The site on mouse profilin-2, an actin-binding protein, poses a mixed chemical problem: its helices display aromatic rings and a methionine among polar and charged groups. A binder has to cover the greasy surfaces while leaving their polar neighbours with partners or access to water.

Target sequence: AGWQSYVDNLMCDGCCQEAAIVGYCDAKYVWAATAGGVFQSITPVEIDMIVGKDREGFFTNGLTLGAKKCSVIRDSLYVDGDCTMDIRTKSQGGEPTYNVAVGRAGRVLVFVMGKEGVHGGGLNKKAYSMAKYLRDSGF

Starting binder, a 78-residue helical minibinder: SRVREAVARLAARARAAARRSGSVDDPELREAIRELKEAVRDLEPARRLNYVLQFYDYVGPDASETLRRQIARLLHAQ

Modelled complex:
């Protein structure tokens, strides 16, 4: 099966509203994502912000994912043994905020966004575990 | 379920073999991986991956980094 099965797996426990697998090396684009969400619209510029050398600017300026404005809560993307990042969507017009976790494998990023009220810790573990498996598998 | 019980037994066998031998060439480890793939073969891909990840997470803590990567590559290969 293709990369969509990884997205479907991330979604299967019902905690996430969307998930994605996103390349950040030569194939710098979304490989698979939940249809109809914001992750499917992540751009190469947005990928560059996530994986870029500047690990400070996004704490001050935020970042976007599929044009959705977000705050960075914690960055350990390049910390060996962790390779994760915690992000939260910003509210525009009173909608809820949602927690997002990013896991970095060797060539792909794993994104998950929780439903309302889903805490970041569990999402972080989900992204971490999938990214670790994919990295060990050669991705 | 029958698949869940089978996967649990296979993971236990694989962890014991990995701990004992430290080698991806261990016959018990290779057989456990092969049997896992057969046990989940007919499941929907996302459900199959769920068991593959459970297996990997159970076996990995007792394995060296090199062995973990070799196991993951075998599990990922179709």
């Amino acid at each position: 099966a293709g990369w969509q099965s990884y997205v479907d797996n991330l979604m299967c426990d019902g905690c996430c509203q969307e998930a994605a697998i996103v390349g950040y090396c030569d194939a710098k684009y979304v490989w698979a994502a939940t249809a109809g969400g914001v992750f499917q619209s992540i751009t190469p510029v947005e990928i560059d912000m996530i994986v870029g050398k500047d690990r400070e600017g996004f704490f001050t300026n935020g970042l976007t994912l599929g044009a959705k404005k977000c705050s960075v809560i914690r960055d350990s993307l390049y910390v060996d043994g962790d390779c994760t990042m915690d992000i939260r969507t910003k509210s525009q017009g009173g909608e809820p905020t949602y927690n997002v976790a990013v896991g970095r494998a060797g060539r792909v990023l794993v994104f998950v966004m929780g439903k309302e009220g889903v805490h970041g810790g569990g999402l972080n573990k989900k992204a971490y575990s999938m990214a670790k498996y994919l990295r060990d598998s050669g991705f | 379920s029958r698949v869940r019980e089978a996967v649990a037994r296979l993971a236990a066998r694989a962890r014991a073999a990995a701990r004992r031998s430290g080698s991806v060439d261990d016959p018990e480890l290779r057989e456990a991986i092969r049997e896992l793939k057969e046990a989940v073969r007919d499941l929907e891909p996302a459900r199959r991956l769920n068991y593959v990840l459970q297996f990997y997470d159970y076996v990995g803590p007792d394995a060296s980094e090199t062995l973990r990567r070799q196991i993951a590559r075998l599990l990922h290969a179709q």

Every structure and outcome here comes from computer prediction, not from measurement.

## Design 1

Q: What does E31R+A63Q do to the starting binder?

A: Predicted binding is about the same, and neither change is kept. Binder positions 31, in helix 2, and 63, in a loop, have no consistent contact with the target before or after.

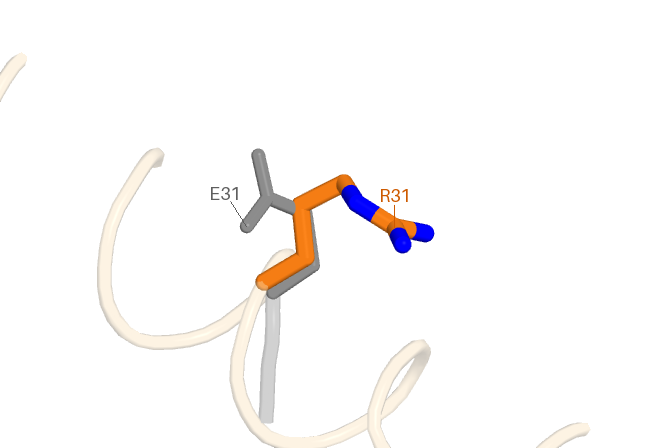
E31R, with no target residue near enough to draw; close-ups show old side chains in gray, new ones in orange and target residues in blue. These views use one predicted model apiece and draw its polar contacts as dashes; the text counts only contacts that most of the models share.

## Design 2

Q: How does R69Y+R73H+H76Y in helix 4 fare?

A: It is predicted to impair binding severely. Originally, binder Arg69 and Arg73 rest against target Asp136 and Ser137, respectively, while binder His76 hydrogen-bonds to target Tyr6 and Tyr133. The altered binder cannot be placed reliably, and no single change can be blamed.

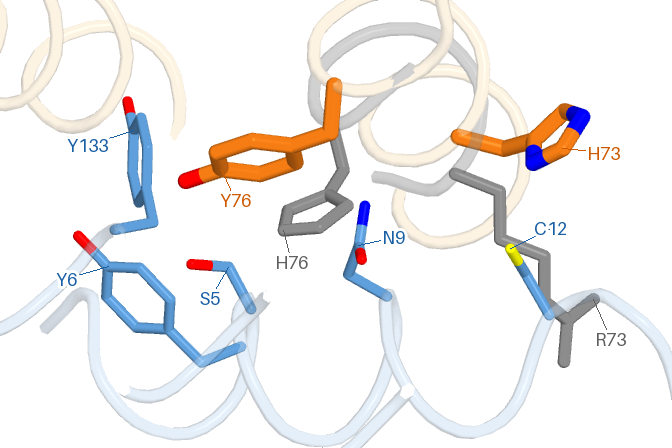
H76Y and R73H, with the binders overlaid, near target Tyr6, Asn9 and Tyr133.

## Design 3

Q: What follows from L53F in helix 3?

A: It is expected to reduce affinity. Leucine and phenylalanine both lie against target Met130 and Tyr133, but binder Ala72 loses contact with that tyrosine. The larger ring may disturb the fit.

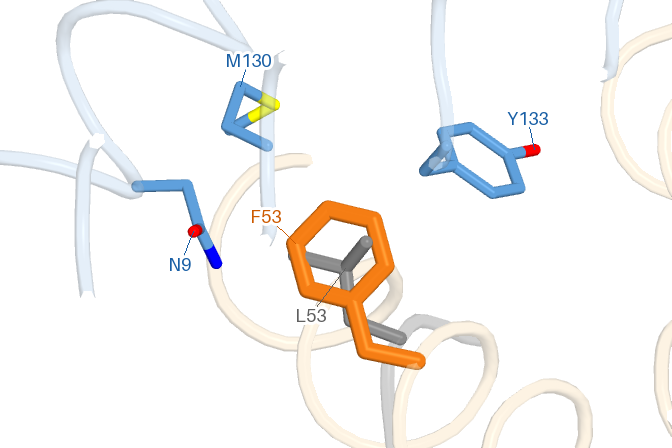
L53F beside target Asn9, Met130 and Tyr133.

## Design 4

Q: What is the effect of P45N+H76L?

A: The pair is expected to hurt binding badly. It replaces binder Pro45, a helix 3 contact for target Ala1, along with the hydrogen-bonding histidine of helix 4. No trustworthy pose emerges to show which matters more.

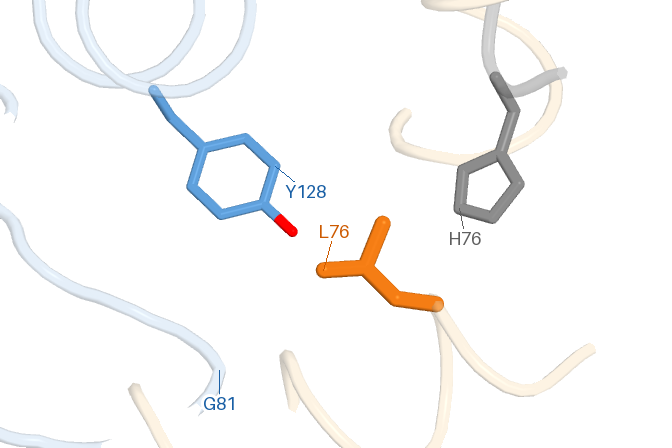
H76L, with the binders overlaid, near target Gly81 and Tyr128.

## Design 5

Q: How does R69H+H76Q compare with the starting binder?

A: It is predicted to impair binding. Binder His69 adds a hydrogen bond to target Asp136, and binder Gln76 bonds to target Tyr6 and Tyr133 but lacks the old contact with target Phe139. These mixed shifts do not clearly explain the result.

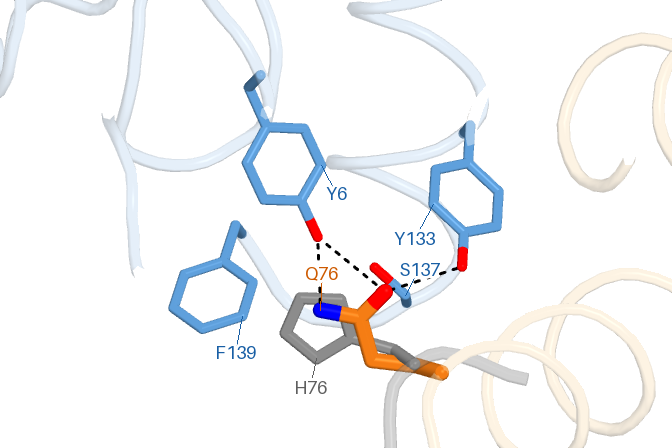
H76Q among target Tyr6, Tyr133, Ser137 and Phe139.

## Design 6

Q: What does Y56E in helix 3 do?

A: Expected affinity drops sharply, and the binder's placement becomes uncertain. Binder Tyr56 normally covers target Tyr133 and hydrogen-bonds to target Asp136. Glutamate removes the ring and probably brings a repelling negative charge near that aspartate.

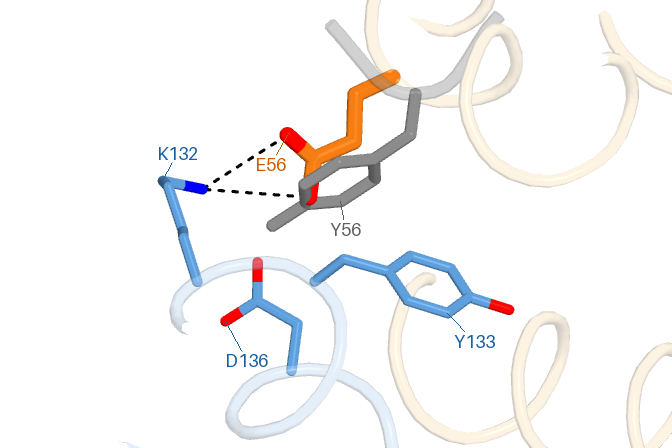
Y56E beside target Lys132, Tyr133 and Asp136.

## Design 7

Q: What comes of L49N+R69K+H76T?

A: Predicted binding is comparable, so the starting binder stays. The pose differs, however. Where binder Leu49 in helix 3 meets target Tyr6 and Asn9, its replacement hydrogen-bonds to target Arg74, Asp82, Thr84 and Asn124. Binder Lys69 and Thr76 also find new partners, so the tie says little about the original site.

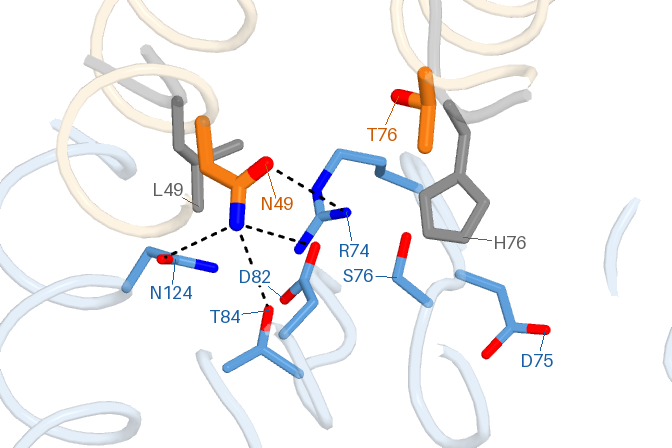
L49N and H76T, with the binders overlaid, near target Arg74, Asp82, Thr84 and Asn124.

## Design 8

Q: How does A46M+L49S in helix 3 fare?

A: It is predicted to impair binding greatly, leaving no dependable pose. Between them, binder Ala46 and Leu49 cover target Tyr6, Asp8 and Asn9. Methionine may crowd this patch, serine may leave it bare, or both.

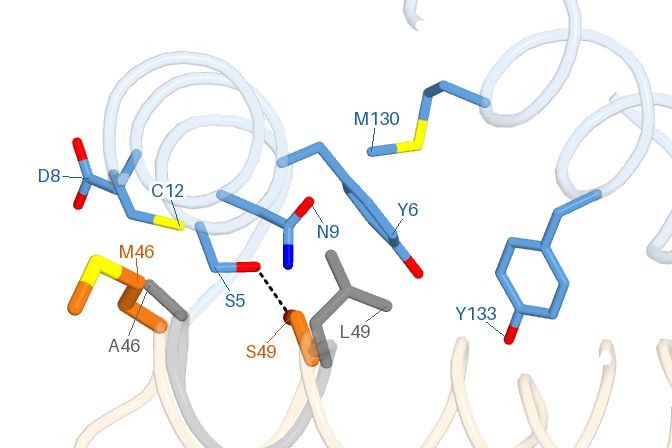
A46M and L49S near target Tyr6, Asp8 and Asn9.

## Design 9

Q: What happens with A46G?

A: This is expected to hurt binding badly, and the pose is unreliable. Binder Ala46 sits against target Asp8 and Asn9, with a backbone hydrogen bond to the latter. Glycine lacks the methyl group and may also loosen the helix.

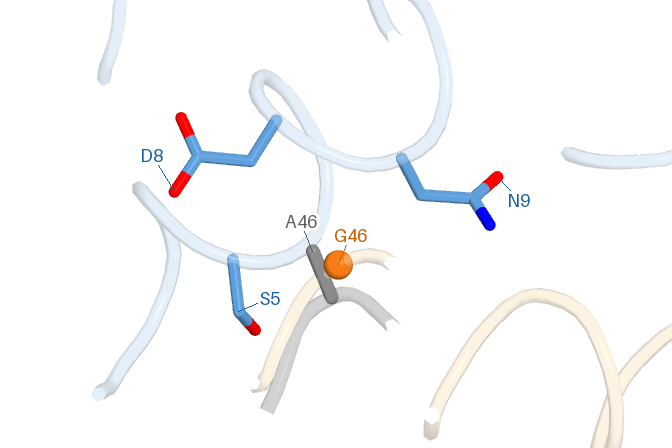
A46G beside target Ser5, Asp8 and Asn9.

## Design 10

Q: What is the effect of L75Y in helix 4?

A: Expected affinity hardly moves, and the change is dropped. Binder Leu75 only grazes target Tyr133, whereas tyrosine meets target Tyr6 and hydrogen-bonds to target Ser5. Binder Ala46 and Leu49 lose contacts around target Asn9, perhaps cancelling the gain.

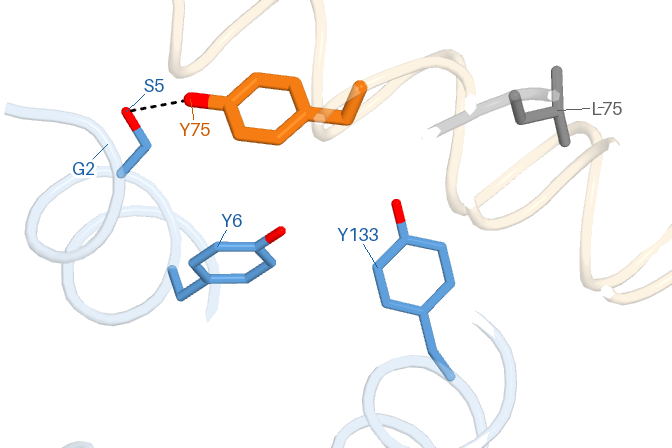
L75Y, with the binders overlaid, near target Ser5, Tyr6 and Tyr133.

## Design 11

Q: What comes of V52I+H76A?

A: The pair is predicted to improve binding and gives the best design so far. In helix 3, binder Ile52 keeps valine's contact with target Tyr133, while binder Ala76 gives up histidine's hydrogen bonds and scarcely reaches the target. Those bonds are evidently dispensable here. Isoleucine may cover the ring better, but neither change is tested alone.

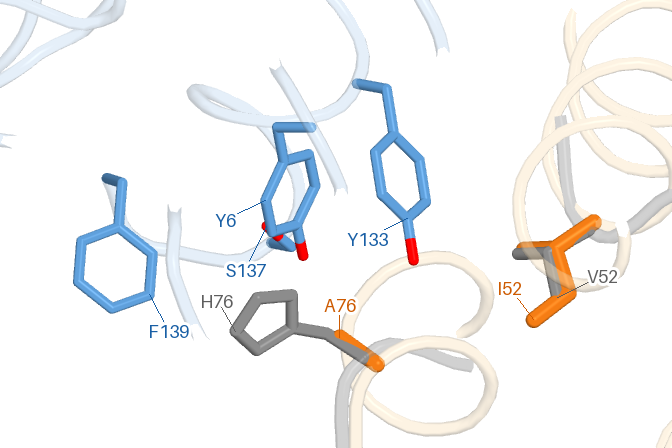
H76A and V52I near target Tyr6, Tyr133, Ser137 and Phe139.

## Design 12

Q: What does adding N50S in helix 3 do?

A: It is expected to enhance affinity and is carried forward. Both asparagine and serine merely brush target Asn9 in this comparison, so the contacts leave the gain unexplained.

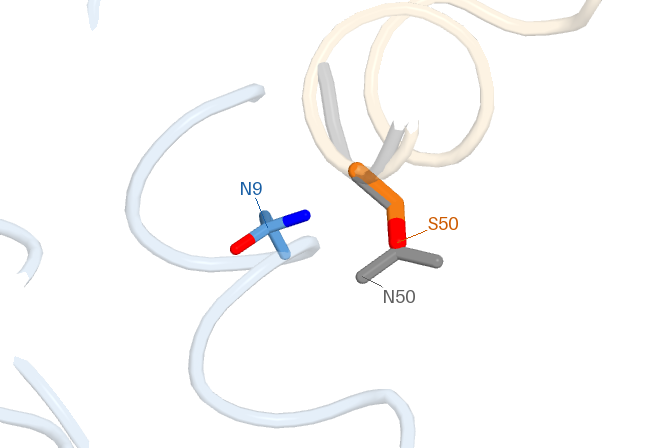
N50S beside target Asn9.

## Design 13

Q: How does G60S in helix 3 fare?

A: Predicted binding holds level, and glycine stays. Binder Ser60 hydrogen-bonds to target Lys132, where glycine has no lasting contact. Such a bond may do little more than replace bonds to water.

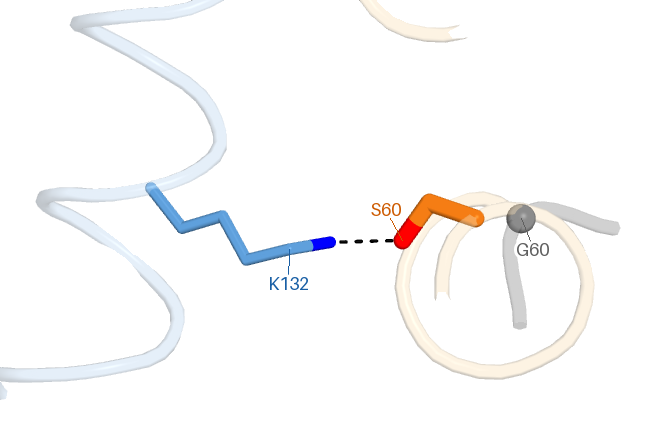
G60S beside target Lys132.

## Design 14

Q: What follows from R4E+E5R+D57Q?

A: A large loss of affinity is expected. Binder positions 4 and 5, in helix 1, stay off the target, and position 57, in helix 3, loses a faint touch on target Ser129. Binder Tyr56 and Arg68 lose their hydrogen bond and salt bridge to target Asp136, a plausible indirect cause.

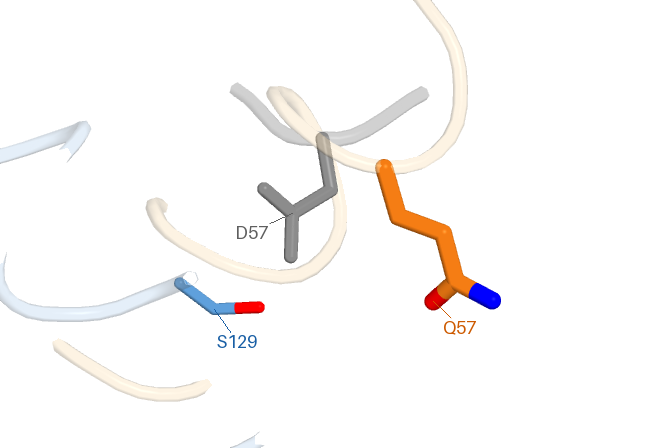
D57Q beside target Ser129.

## Design 15

Q: What happens with V3I+E31R+P61A?

A: The trio is expected to help binding and joins the best design so far. None of these positions, in helices 1, 2 and 3, contacts the target consistently before or after. Replacing proline might steady helix 3, but the contacts offer no explanation and no change is isolated.

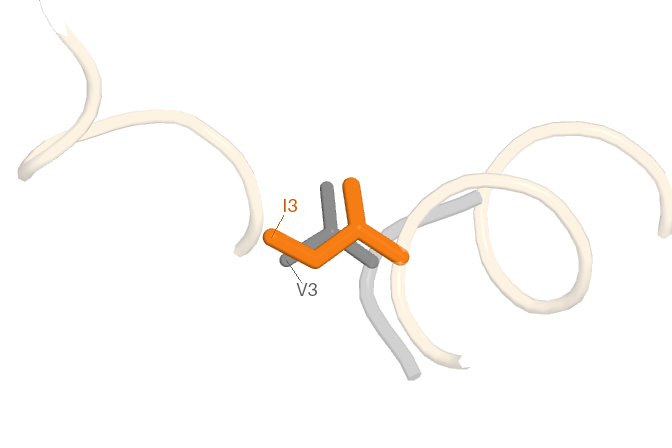
V3I, with no target residue near enough to draw.

## Design 16

Q: What is the effect of S50T+Y56M+R68D?

A: It is predicted to impair binding severely. Binder Ser50 by now hydrogen-bonds to target Asn9, as does threonine. Binder Met56 hardly reaches target Tyr133 and lacks tyrosine's bond to target Asp136. In helix 4, binder Asp68 pairs with target Lys132 but replaces arginine's salt bridge to target Asp136 with a like charge. Weaker support for that aspartate may underlie the loss.

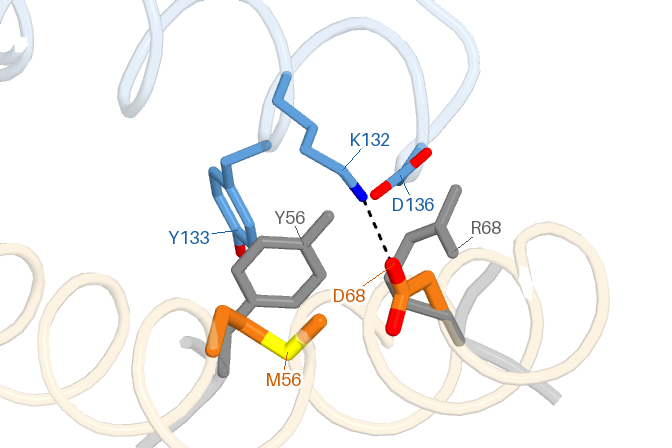
R68D and Y56M near target Lys132, Tyr133 and Asp136.

## Design 17

Q: What does D57M do?

A: Expected affinity is essentially unchanged, so aspartate stays. Binder Asp57 has no regular partner, and methionine only skims target Tyr128 and Ser129, probably burying too little surface to matter.

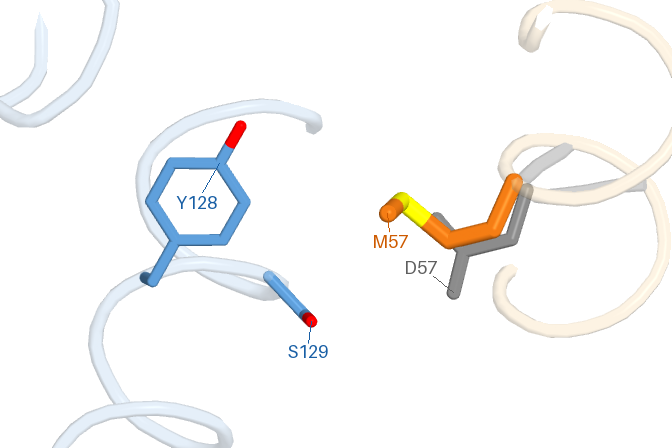
D57M beside target Tyr128 and Ser129.

## Design 18

Q: How does S50Q fare?

A: It makes little difference to predicted binding and is not kept. Binder Gln50 loses serine's hydrogen bond to target Asn9, and binder Ala46 loses its hold there too. A new bond from binder Arg73 to the backbone of target Asp136 may compensate.

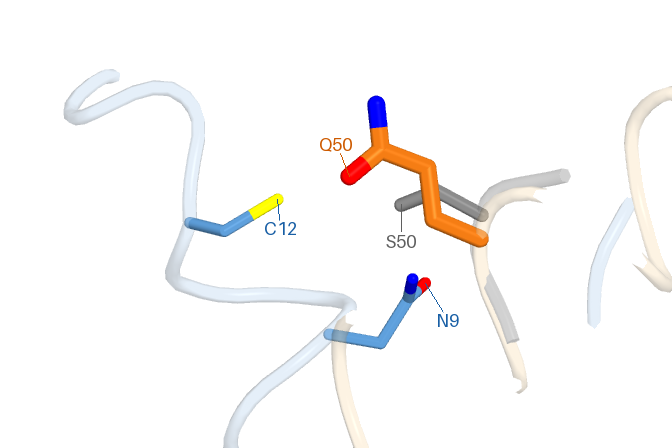
S50Q beside target Asn9 and Cys12.

## Design 19

Q: What comes of A46T+R69Q+L75F?

A: Together they are expected to reduce affinity greatly. Binder Thr46 still touches target Asp8 and Asn9 but lacks alanine's backbone hydrogen bond, and binder Gln69 cannot keep arginine's salt bridge to target Asp136. Either loss could contribute. Binder Phe75, like leucine, only grazes target Tyr133.

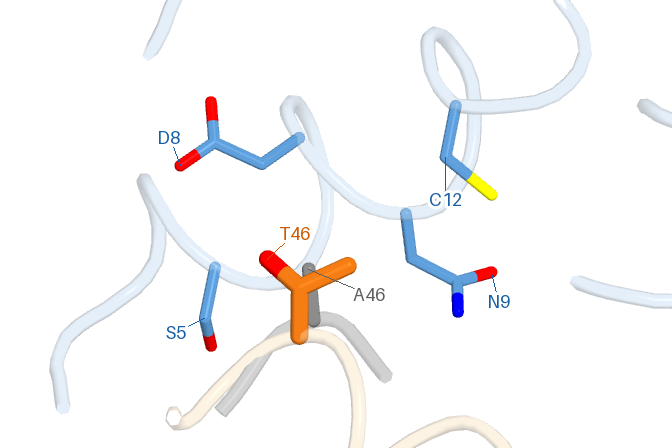
A46T near target Ser5, Asp8, Asn9 and Cys12.

## What the target wants

The best overall is Design 15, which carries V3I+E31R+N50S+V52I+P61A+H76A and is predicted to bind far better than the start.

Final sequence: SRIREAVARLAARARAAARRSGSVDDPELRRAIRELKEAVRDLEPARRLSYILQFYDYVGADASETLRRQIARLLAAQ

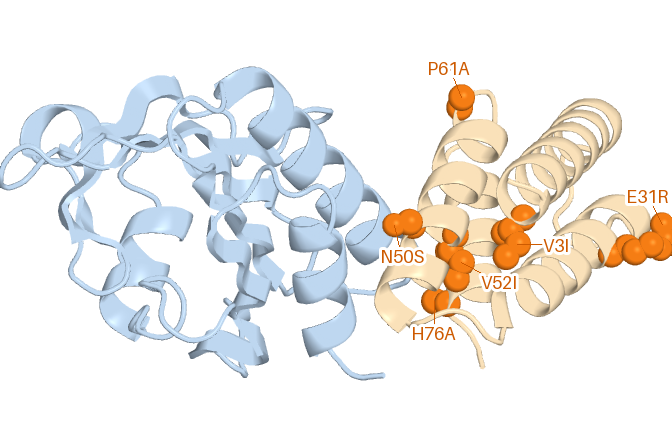
The final complex, with the target pale blue, the binder pale orange and side chains that differ from the start as orange spheres.

The predictions favor an interface carried by binder helices 3 and 4. In helix 3, small Ala46 fits against target Asp8 and Asn9, and binder position 50 does better with serine than asparagine, with glutamine comparable to serine. The binder's aliphatic Leu49, Ile52 and Leu53 cover the patch formed by target Tyr6, Met130 and Tyr133. Binder Tyr56 supplies both a ring for target Tyr133 and a hydrogen bond for target Asp136. From helix 4, binder Arg68 and Arg69 meet that aspartate with positive charge, with binder Ala72 tucked alongside.

The predictions disfavor glycine at binder position 46, phenylalanine at 53, glutamate at 56, and combinations that strip target Asp136 of its partners. An extra hydrogen bond does not by itself promise better predicted binding, and changes away from the interface can matter too.